Biochemist: The target is the MsrB domain of peptide methionine sulfoxide reductase MsrA/MsrB from Streptococcus pyogenes serotype M3: ATEIKAKLSADEYRVTQKNETEKAFSNRYWDSFDAGIYVDVVTGEPLFSSKDKFESGCGWPSFSRPISPDVVRYKEDKSFNMTRTEVRSRSGNSHLGHVFTDGPKDQGGLRYCINSLSITFIPK

The starting binder is an antibody Fv: VH: QVQLVQSGAEVKKPGASVKVSCKAFGYTFINSFIHWVRQAPGQGLEWVGWILINSGITRYAQKFQGRVTMTRDTSISTAYMELSRLRSDDTAVYYCARNQEDGPLYMESWGQGTMVTVSS VL: DIQMTQSPSSVSASVGDRVTIACQASQYISTTLNWYQQRPGKAPQLLIYAADYLHSGVPSRFSGSGSGTDFTLTINSLQPEDFATYYCQQSKGGLLTFGGGTKLEIK

Folding the sequences together gives this model.
């Protein structure tokens, strides 16, 4: 915790370690579609590819799948009288966001709705 | 059961302002957007804007920039739309509509509408 | 701004008919497209979201399709309650635009 806190900005720490959510439509990557990969802000492990990023209209960066199934872990989240599936990074144990079943059907039907502060973009 | 109840009809003169309210029932108000959509008599639907209730962030259609203000009071689960410098072509029914915060933007529950008439 | 062109503007049909309504975006919007039904004197109601997901409680005779710029609402086996005006609406980038509407009338 102390070493992670020293590595991250205050906002990155709150989102990744304290499970805060960024503001919709007011975060770094919600409308970015540049070619490249998105890595864990804590560890640098690749998590998502721009090839899987899509416009969802939900105000956060959205991906149809992780870059590999092994890089994320899932946890039930019952906060705010909702049942959602939280997505965490395997390598950093960072809160990333949530996965929903309303994604593009031709890409598997999933929408990974991810906090921009949990990831860093590495251009192609 | 989700319900949105709007304030009553308004008659205004050109140049005035109108403020329409939308009170929410049956869901967690803070976890939503409220959209405002208008419909002039005999015409189609026109999106005015939305407000994200939690943060107060707004987005407005370009046509209304500088004339519309959307606010909310979370203590009474009420959203507001104020339109200033009214003109006759602002005559319309104004609807509020609910959108869940963490999903795609769509309007799943609608208020009954508020008729605003602008005439000299 | 993204413009949405609906066609036809009106259509006459009989109970039991199959009706298709088209909606075209002026630029790529992926699947950020919704459909609404508005009966006379009533507020609109959501039918379809994200191009092809049926909203809860909407009869299965309604379906949506399309991606990119070209979208379709289909009503199979029209019922008397389906005579209404239908609107598409896009939400790309958090800014919304409605189509002009399609009035579905009894023949």
């Amino acid at each position: 915790a102390t070493e992670i806190k020293a590595k991250l900005s205050a906002d990155e720490y709150r989102v990744t370690q304290k499970n805060e959510t960024e503001k919709a439509f007011s975060n770094r990557y919600w409308d970015s579609f540049d070619a490249g990969i998105y890595v864990d802000v804590v560890t640098g492990e690749p998590l998502f590819s721009s090839k899987d990023k899509f416009e969802s209209g939900c105000g956060w960066p959205s991906f149809s799948r992780p870059i590999s199934p092994d890089v994320v872990r899932y946890k039930e989240d019952k906060s705010f009288n909702m049942t959602r599936t939280e997505v965490r990074s395997r390598s950093g144990n960072s809160h990333l966001g949530h996965v929903f079943t309303d994604g593009p059907k031709d890409q598997g039907g999933l929408r990974y709705c991810i906090n921009s502060l949990s990831i860093t973009f590495i251009p192609k | 059961q989700v319900q949105l109840v709007q304030s009553g009809a308004e008659v205004k003169k050109p140049g005035a302002s109108v403020k329409v309210s939308c009170k929410a029932f049956g869901y967690t108000f803070i976890n939503s957007f409220i959209h405002w959509v208008r419909q002039a008599p005999g015409q189609g639907l026109e999106w005015v804007g939305w407000i994200l209730i939690n943060s107060g962030i707004t987005r407005y259609a370009q046509k209304f920039q500088g004339r519309v203000t959307m606010t909310r009071d979370t203590s009474i689960s009420t959203a507001y739309m104020e339109l200033s410098r009214l003109r006759s072509d602002d005559t319309a029914v104004y609807y509020c509509a609910r959108n869940q915060e963490d999903g795609p933007l769509y309007m799943e529950s609608w208020g009954q509408g508020t008729m605003v008439t602008v005439s000299s | 701004d993204i413009q949405m062109t609906q066609s036809p503007s009106s259509v006459s049909a009989s109970v039991g008919d199959r009706v298709t309504i088209a909606c075209q975006a002026s630029q790529y919007i992926s699947t950020t497209l919704n459909w609404y039904q508005q009966r006379p004197g009533k507020a609109p109601q959501l039918l379809i979201y994200a191009a092809d997901y049926l909203h809860s409680g909407v009869p299965s005779r309604f379906s949506g399709s399309g991606s990119g710029t070209d979208f379709t609402l289909t009503i199979n086996s029209l019922q008397p309650e389906d005579f209404a005006t239908y609107y598409c609406q896009q939400s790309k980038g958090g800014l919304l635009t409605f189509g002009g509407g399609t009035k579905l009338e009894i023949k």

Where do they meet?

Structural biologist: Mostly on target loops. Heavy F33, W50 and L105 gather around target F25, heavy D102 reaches target strand residues R84, F100 and R111, and the light chain covers target E55, D102 and K105. Numbering is sequential along each chain, with no antibody scheme. All structures and outcomes here are computed predictions, unconfirmed by experiment.

Biochemist: What happens in the first step, heavy P104S with light T32S?

Structural biologist: Heavy P104 rests on target D102, and light T32 on target E55 and S56. Predicted binding is far weaker than for the starting design, our baseline. No reliable pose emerges; the smaller serines may give up packing at either site.

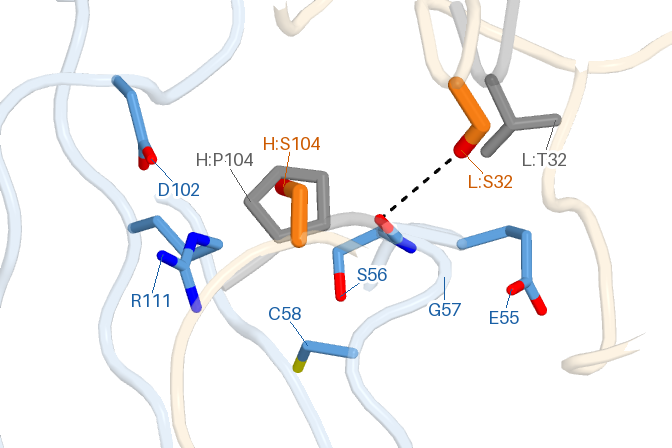
Heavy P104S and light T32S near target E55, S56 and D102, with old side chains gray, new ones orange and target residues blue. Only one of the repeated predictions is pictured each time, with dashes for its possible hydrogen bonds; the description keeps to bonds found in a majority of the models.

Biochemist: And heavy I57T with light T32Y and G93Y?

Structural biologist: Heavy I57 grazes target K23, A24 and S26. Light T32 packs against target E55 and S56, and light G93 makes a backbone hydrogen bond to that glutamate. The set is predicted to impair binding greatly, leaving the pose uncertain. Two tyrosines may crowd this loop.

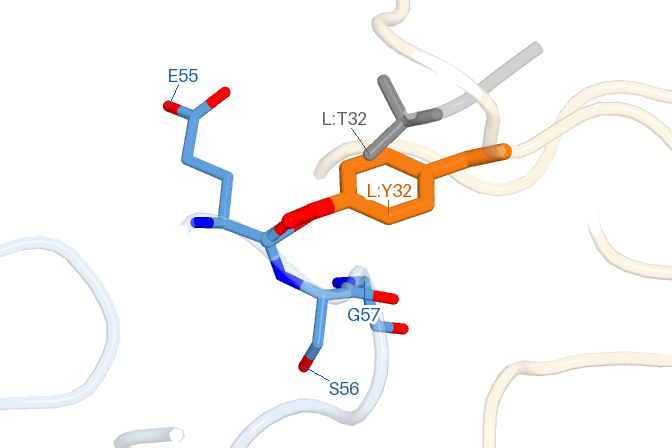
Light T32Y beside target E55, S56 and G57.

Biochemist: What about heavy D102E with light D52S?

Structural biologist: Heavy D102, in CDR-H3, has a salt bridge to target R84, packing on F100 and a backbone hydrogen bond to R111. Light D52 pairs with target K105. Predicted binding is stronger, and both replacements enter the baseline. The glutamate keeps both polar links and packs against target W60, perhaps thanks to its extra length. The serine trades a salt bridge for a hydrogen bond to target K105. Either could be responsible.

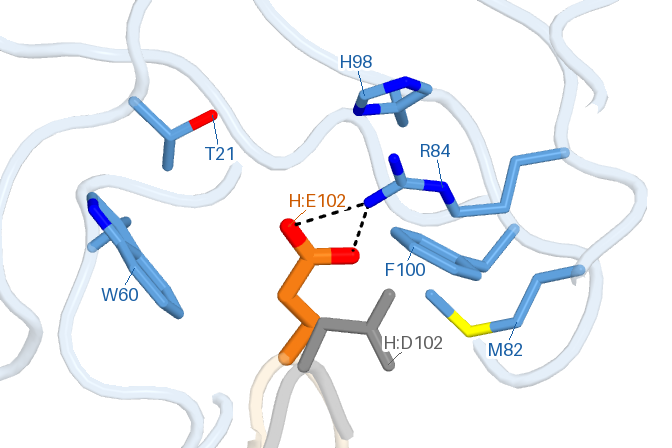
Heavy D102E among target W60, R84 and F100.

Biochemist: How do heavy G103W and light Y53S fare?

Structural biologist: Heavy G103 brushes target G57, C58 and R111. Light Y53 lies against target D102 and K105 and hydrogen-bonds to the backbone of target G103. Predicted binding is much weaker, with no dependable structure. Lost aromatic packing or an oversized tryptophan could explain it.

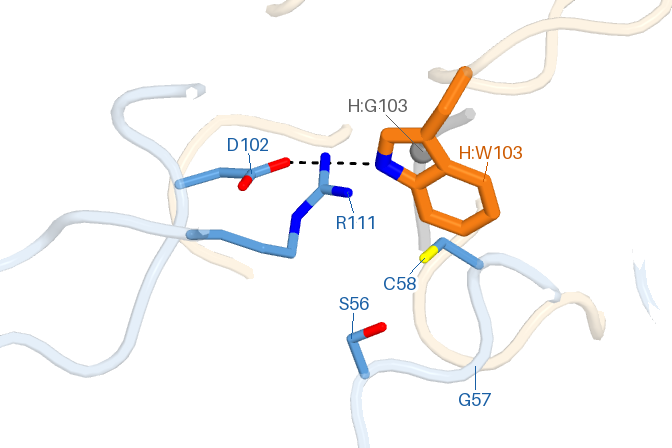
Heavy G103W near target G57, C58 and R111.

Biochemist: Suppose heavy F33I and E102F come with light G94Q?

Structural biologist: Heavy F33 packs against target F25, which light G94 skims, and heavy E102 engages target W60, R84 and R111. This is predicted to impair binding severely. The placement is unreliable, though phenylalanine may fit poorly in the glutamate's partly polar niche.

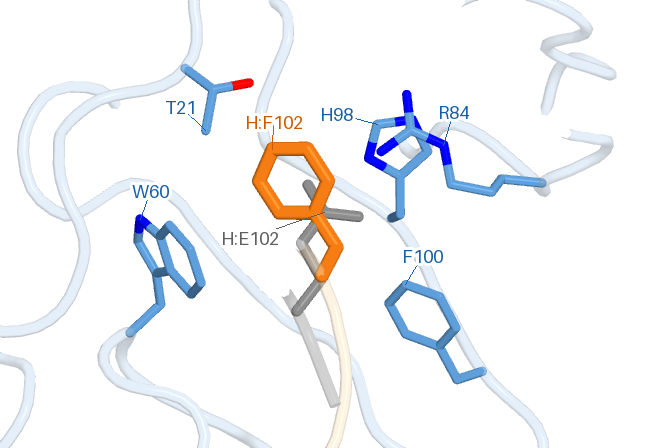
Heavy E102F among target W60, R84 and F100.

Biochemist: What of heavy R59S and L105Y with light A50T?

Structural biologist: Heavy L105 sits on target F25, while heavy R59 and light A50 lightly touch target W30 and D102, respectively. Predicted binding is far weaker, without a trustworthy pose. Tyrosine may be too bulky for the leucine's place, but its effect isn't isolated.

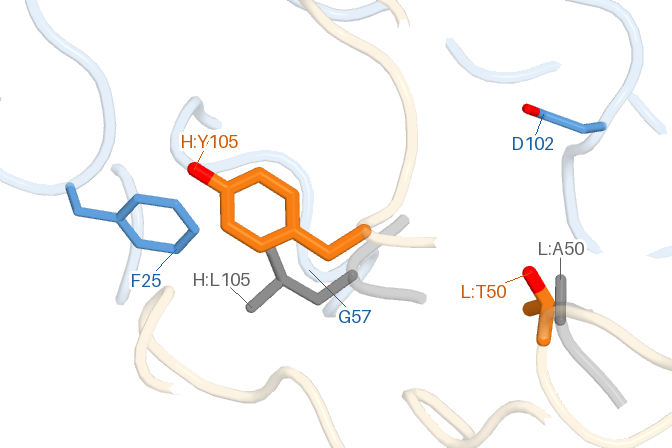
Heavy L105Y and light A50T with target F25, G57 and D102.

Biochemist: And heavy R59L with light G93N?

Structural biologist: Both old residues graze target W30, and the glycine also grazes target E55. The pair is predicted to impair binding greatly, and no clear pose results. Such faint contacts don't explain it; glycine may permit a backbone shape that CDR-L3 needs.

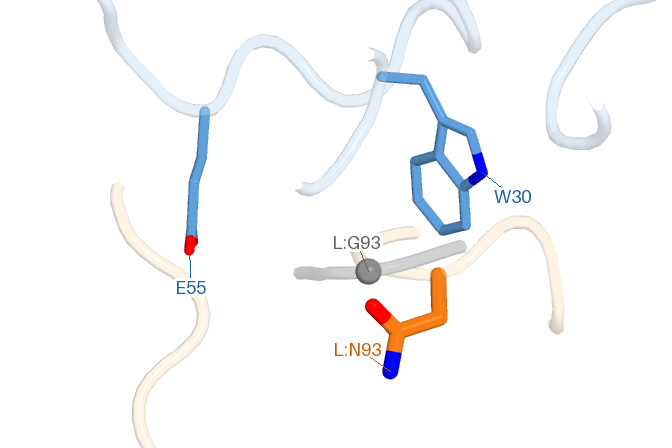
Light G93N near target W30 and E55.

Biochemist: What does heavy F33W with light Y49N do?

Structural biologist: Heavy F33 meets target F25, and light Y49, a framework residue, meets target D102. Predicted binding is much weaker and the arrangement uncertain. The larger ring might crowd target F25, or the tyrosine might have supported neighboring binder loops.

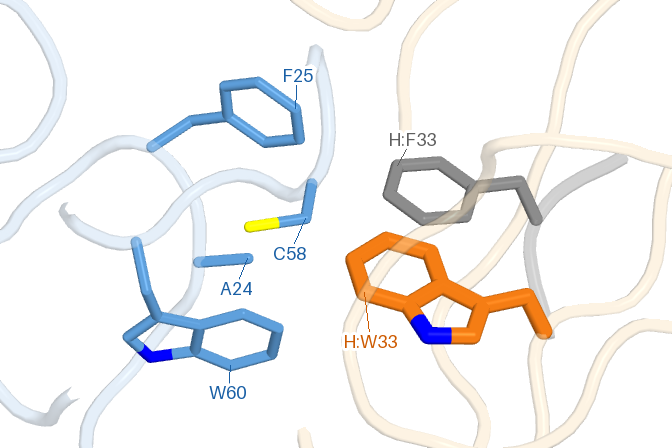
Heavy F33W near target A24, F25 and W60.

Biochemist: How about heavy L52T and P104E?

Structural biologist: Heavy L52 packs against target A24, and heavy P104 now only skims target S56, G57, D102 and R111. Predicted binding is about the same, so the baseline stays. The glutamate gains a salt bridge to target R111 and a hydrogen bond to the target G57 backbone, but approaches the like charge of target D102. The threonine makes no steady contact. Gains and losses may cancel.

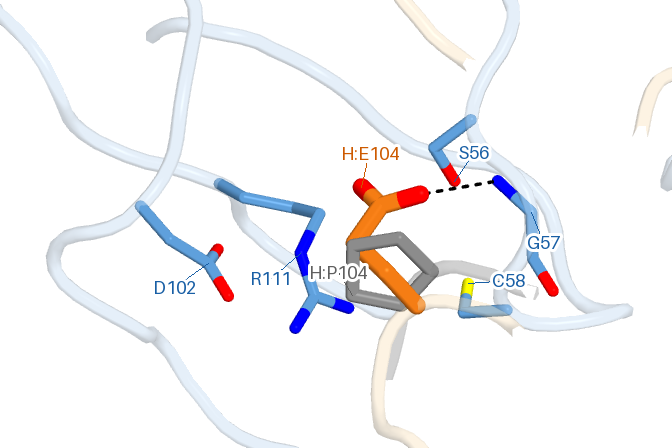
Heavy P104E among target G57, D102 and R111.

Biochemist: What follows from heavy N54D, I57L and E102D?

Structural biologist: Heavy N54 brushes target K23, heavy I57 brushes target A24 and S26, and heavy E102 holds target W60, R84 and R111. Predicted binding is far weaker, with no convincing pose. Shortening the glutamate may cost packing on target W60, although the starting design managed with aspartate.

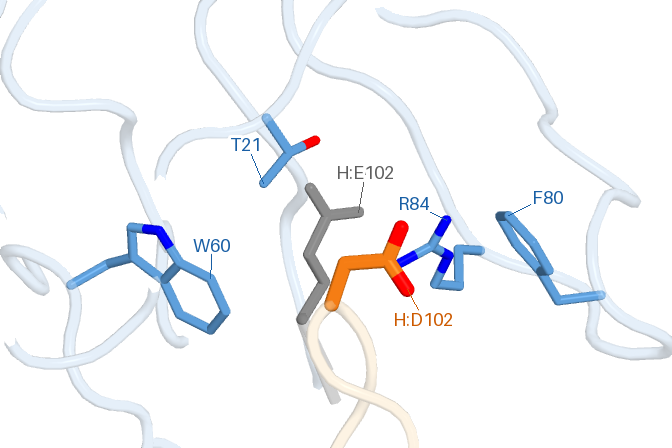
Heavy E102D near target W60, F80 and R84, with the old binder laid onto the new pose.

Biochemist: And heavy N54D with heavy G103K?

Structural biologist: The asparagine just reaches target K23, and the glycine target G57, C58 and R111. This step is predicted to improve binding and becomes the baseline. Heavy D54 forms a salt bridge with target K23, and heavy L105 gains a backbone hydrogen bond with target G57. The lysine touches the target only lightly. Charge pairing plausibly helps, but the lysine could also settle CDR-H3.

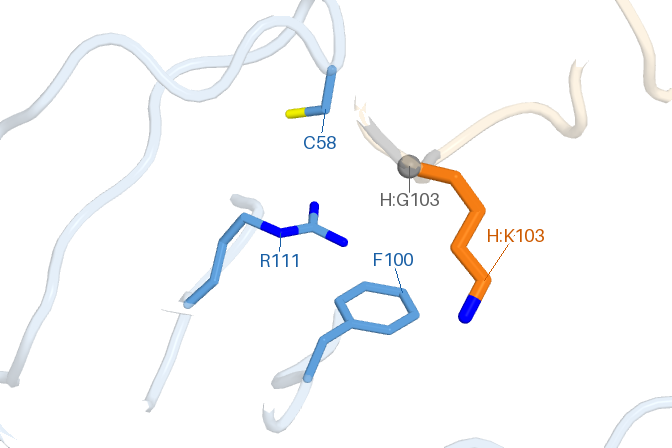
Heavy G103K beside target C58, F100 and R111.

Biochemist: What about heavy T28N and Q100E?

Structural biologist: Neither old residue contacts the target consistently. Predicted binding is essentially unchanged, and neither replacement is kept. The asparagine grazes target F80 and the glutamate finds no steady partner, suggesting both positions are peripheral.

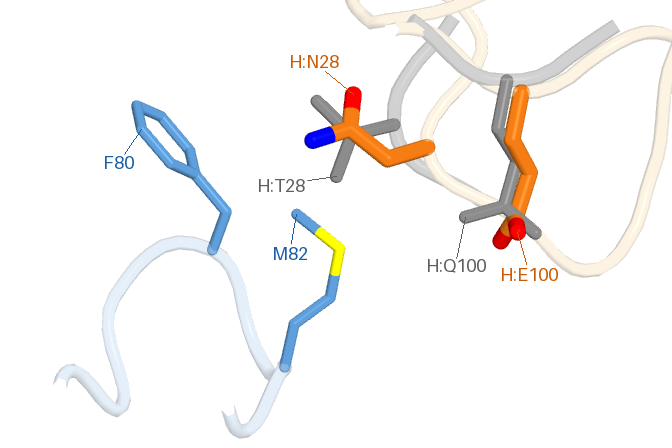
Heavy T28N and Q100E with target F80 and M82.

Biochemist: And heavy I57L, M107L and E108D?

Structural biologist: Only the isoleucine touches the target, faintly, at A24 and S26. Predicted binding stays level, and the baseline stands. Heavy L57 makes the same light contacts and the other two still make no lasting ones, so these conservative replacements probably alter little.

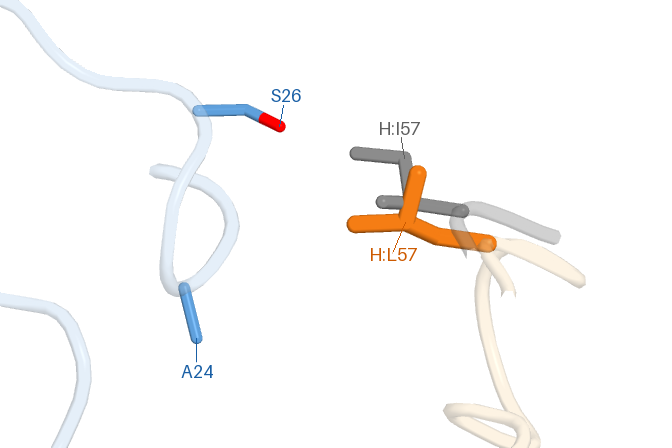
Heavy I57L beside target A24 and S26.

Biochemist: How do heavy N31Y and L105F turn out?

Structural biologist: Heavy N31 skims target F80, while heavy L105 packs against target F25 and bonds backbone to backbone with target G57. The pair is predicted to impair binding. The tyrosine packs against target F80 and the phenylalanine retains target F25, but the backbone bond disappears. A ring may displace CDR-H3; the bond alone seems insufficient explanation, since the previous two steps lose it harmlessly.

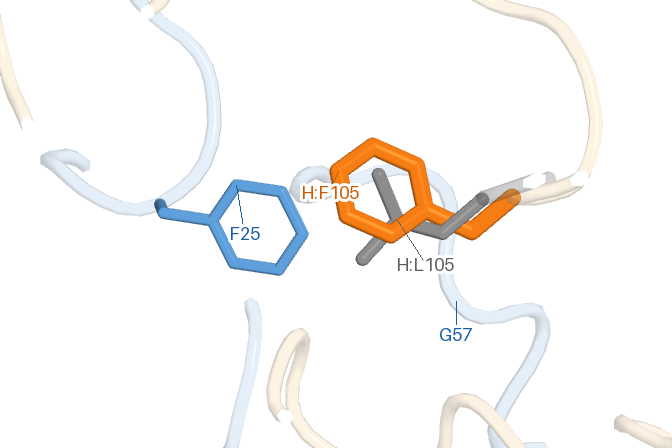
Heavy L105F with target F25 and G57.

Biochemist: What happens with heavy L52I and E102P?

Structural biologist: Heavy L52 rests on target A24. Heavy E102 packs against target W60 and F100, besides its links to target R84 and R111. Predicted binding is about equal, so the baseline remains. The isoleucine keeps its contact, and the proline keeps everything except the salt bridge. That suggests a snug fit here matters more than charge.

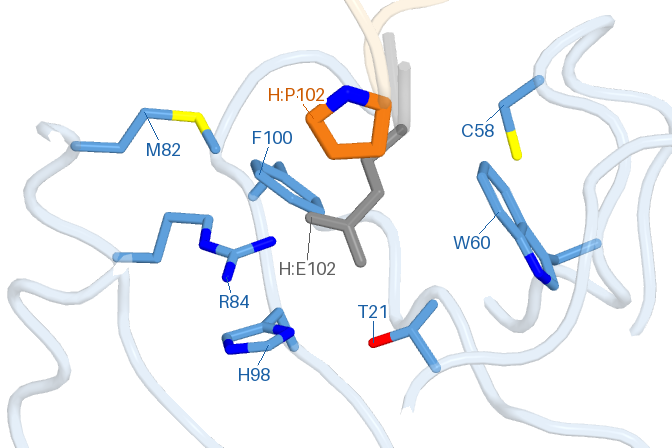
Heavy E102P among target W60, R84 and F100.

Biochemist: And heavy W50F with light S52W?

Structural biologist: Heavy W50 lies on target F25, and light S52 hydrogen-bonds to target K105. Predicted binding hardly moves, and neither is adopted. The phenylalanine still meets target F25, while the new tryptophan packs against target P104 and K105, perhaps offsetting the lost hydrogen bonds.

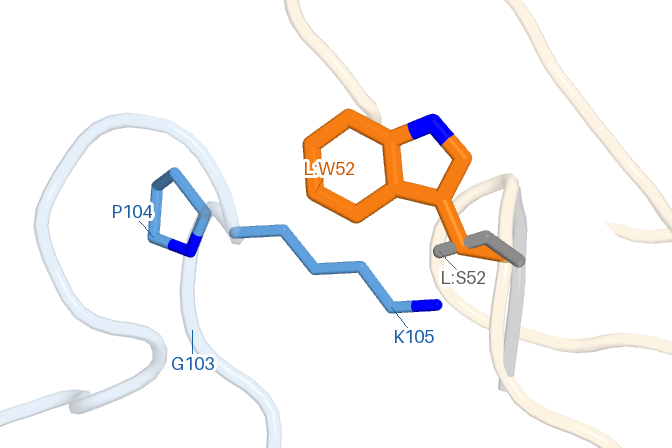
Light S52W beside target G103, P104 and K105.

Biochemist: What do heavy F33I, L52V and I57L do together?

Structural biologist: Heavy F33 packs against target F25 and heavy L52 against target A24, while heavy I57 grazes target A24 and S26. Predicted binding is stronger, and all three join the baseline. Heavy L57 now packs against target F25, which heavy I33 and V52 only brush. Because I57L brings no gain in its earlier combinations, the smaller neighbors may be what lets it reach the ring.

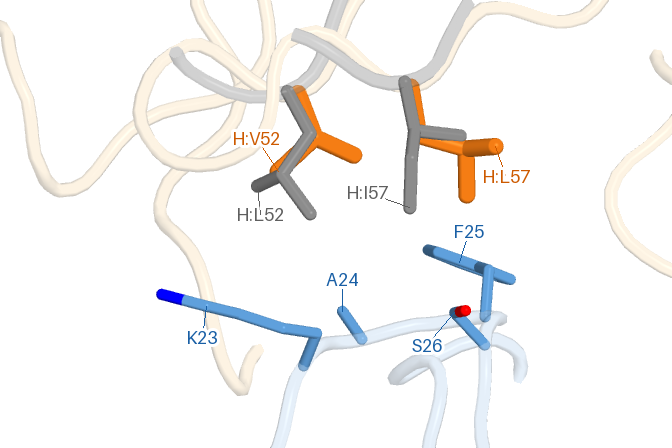
Heavy I57L and L52V near target A24, F25 and S26.

Biochemist: How about heavy N31D and K103G?

Structural biologist: Heavy N31 skims target F80, and heavy K103 lightly touches target G57, C58, F100, D102 and R111. Predicted binding is weaker. The aspartate packs against target F80, but the glycine doesn't reach target F100 or D102, and heavy D54 loses its salt bridge to target K23. The lysine may therefore help position the binder, though N31D could share the blame.

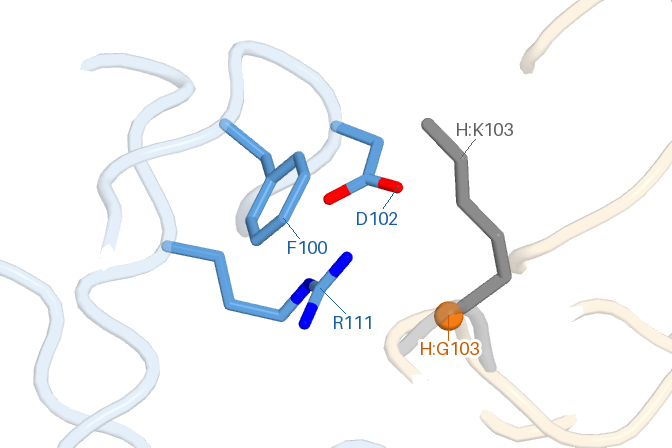
Heavy K103G near target F100, D102 and R111.

Biochemist: And heavy E102F and P104Y with light T32A?

Structural biologist: Heavy E102 engages target W60, F100, R84 and R111, heavy P104 skirts the target around G57 and D102, and light T32 rests on target E55. The set is predicted to impair binding greatly, with no reliable pose. Two rings may overfill the space around CDR-H3, or alanine may lose the threonine's packing.

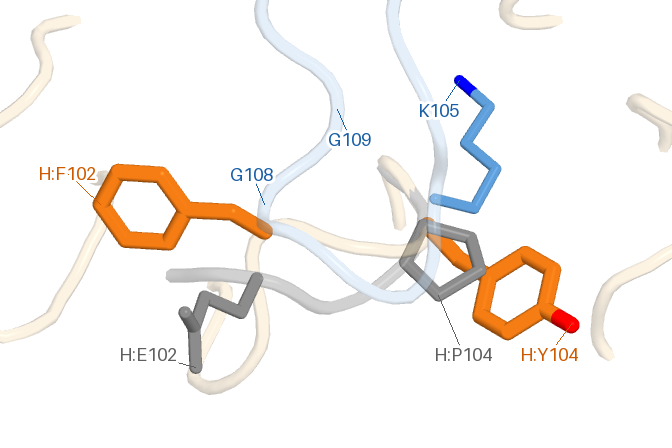
Heavy E102F and P104Y near target K105, G108 and G109, with the old binder laid onto the new pose.

Biochemist: Which design comes out best overall?

Structural biologist: The one carrying heavy F33I, L52V, N54D, I57L, D102E and G103K, plus light D52S: VH: QVQLVQSGAEVKKPGASVKVSCKAFGYTFINSIIHWVRQAPGQGLEWVGWIVIDSGLTRYAQKFQGRVTMTRDTSISTAYMELSRLRSDDTAVYYCARNQEEKPLYMESWGQGTMVTVSS VL: DIQMTQSPSSVSASVGDRVTIACQASQYISTTLNWYQQRPGKAPQLLIYAASYLHSGVPSRFSGSGSGTDFTLTINSLQPEDFATYYCQQSKGGLLTFGGGTKLEIK

Its predicted binding is far stronger than at the start, with moderate confidence in the modelled interface.

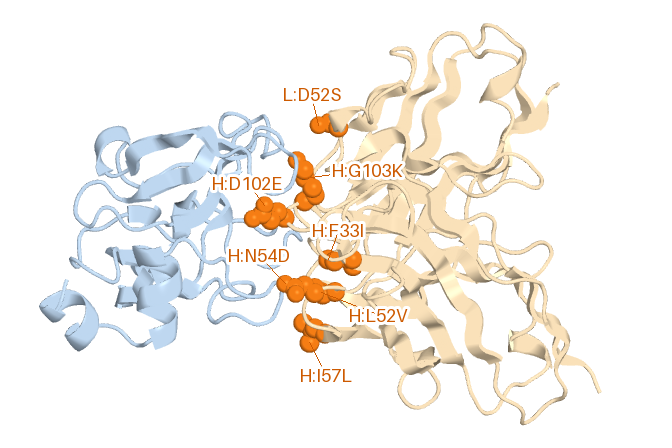
The whole final complex, with the target pale blue, the binder pale orange and side chains that differ from the start as orange spheres.

Biochemist: So what does this target want from a binder?

Structural biologist: The predictions favor a hydrophobic cradle for target F25: an aromatic at heavy 50, leucines at heavy 57 and 105, and compact aliphatic residues at heavy 33 and 52. They favor an acid at heavy 54 facing target K23, together with lysine at heavy 103. Heavy 102 does best packing against target W60 and F100 while its backbone bonds to target R111, as glutamate and proline both do. On the light chain, Y53 and a hydrogen-bonding or packing residue at 52 cover target K105, while T32, K92 and G93 hold target E55.

The predictions disfavor aromatics at heavy 102 through 105, and replacing heavy R59 or light T32, Y49, Y53 or G93. Each warning comes from combined replacements, so the responsibility of any single one remains an inference.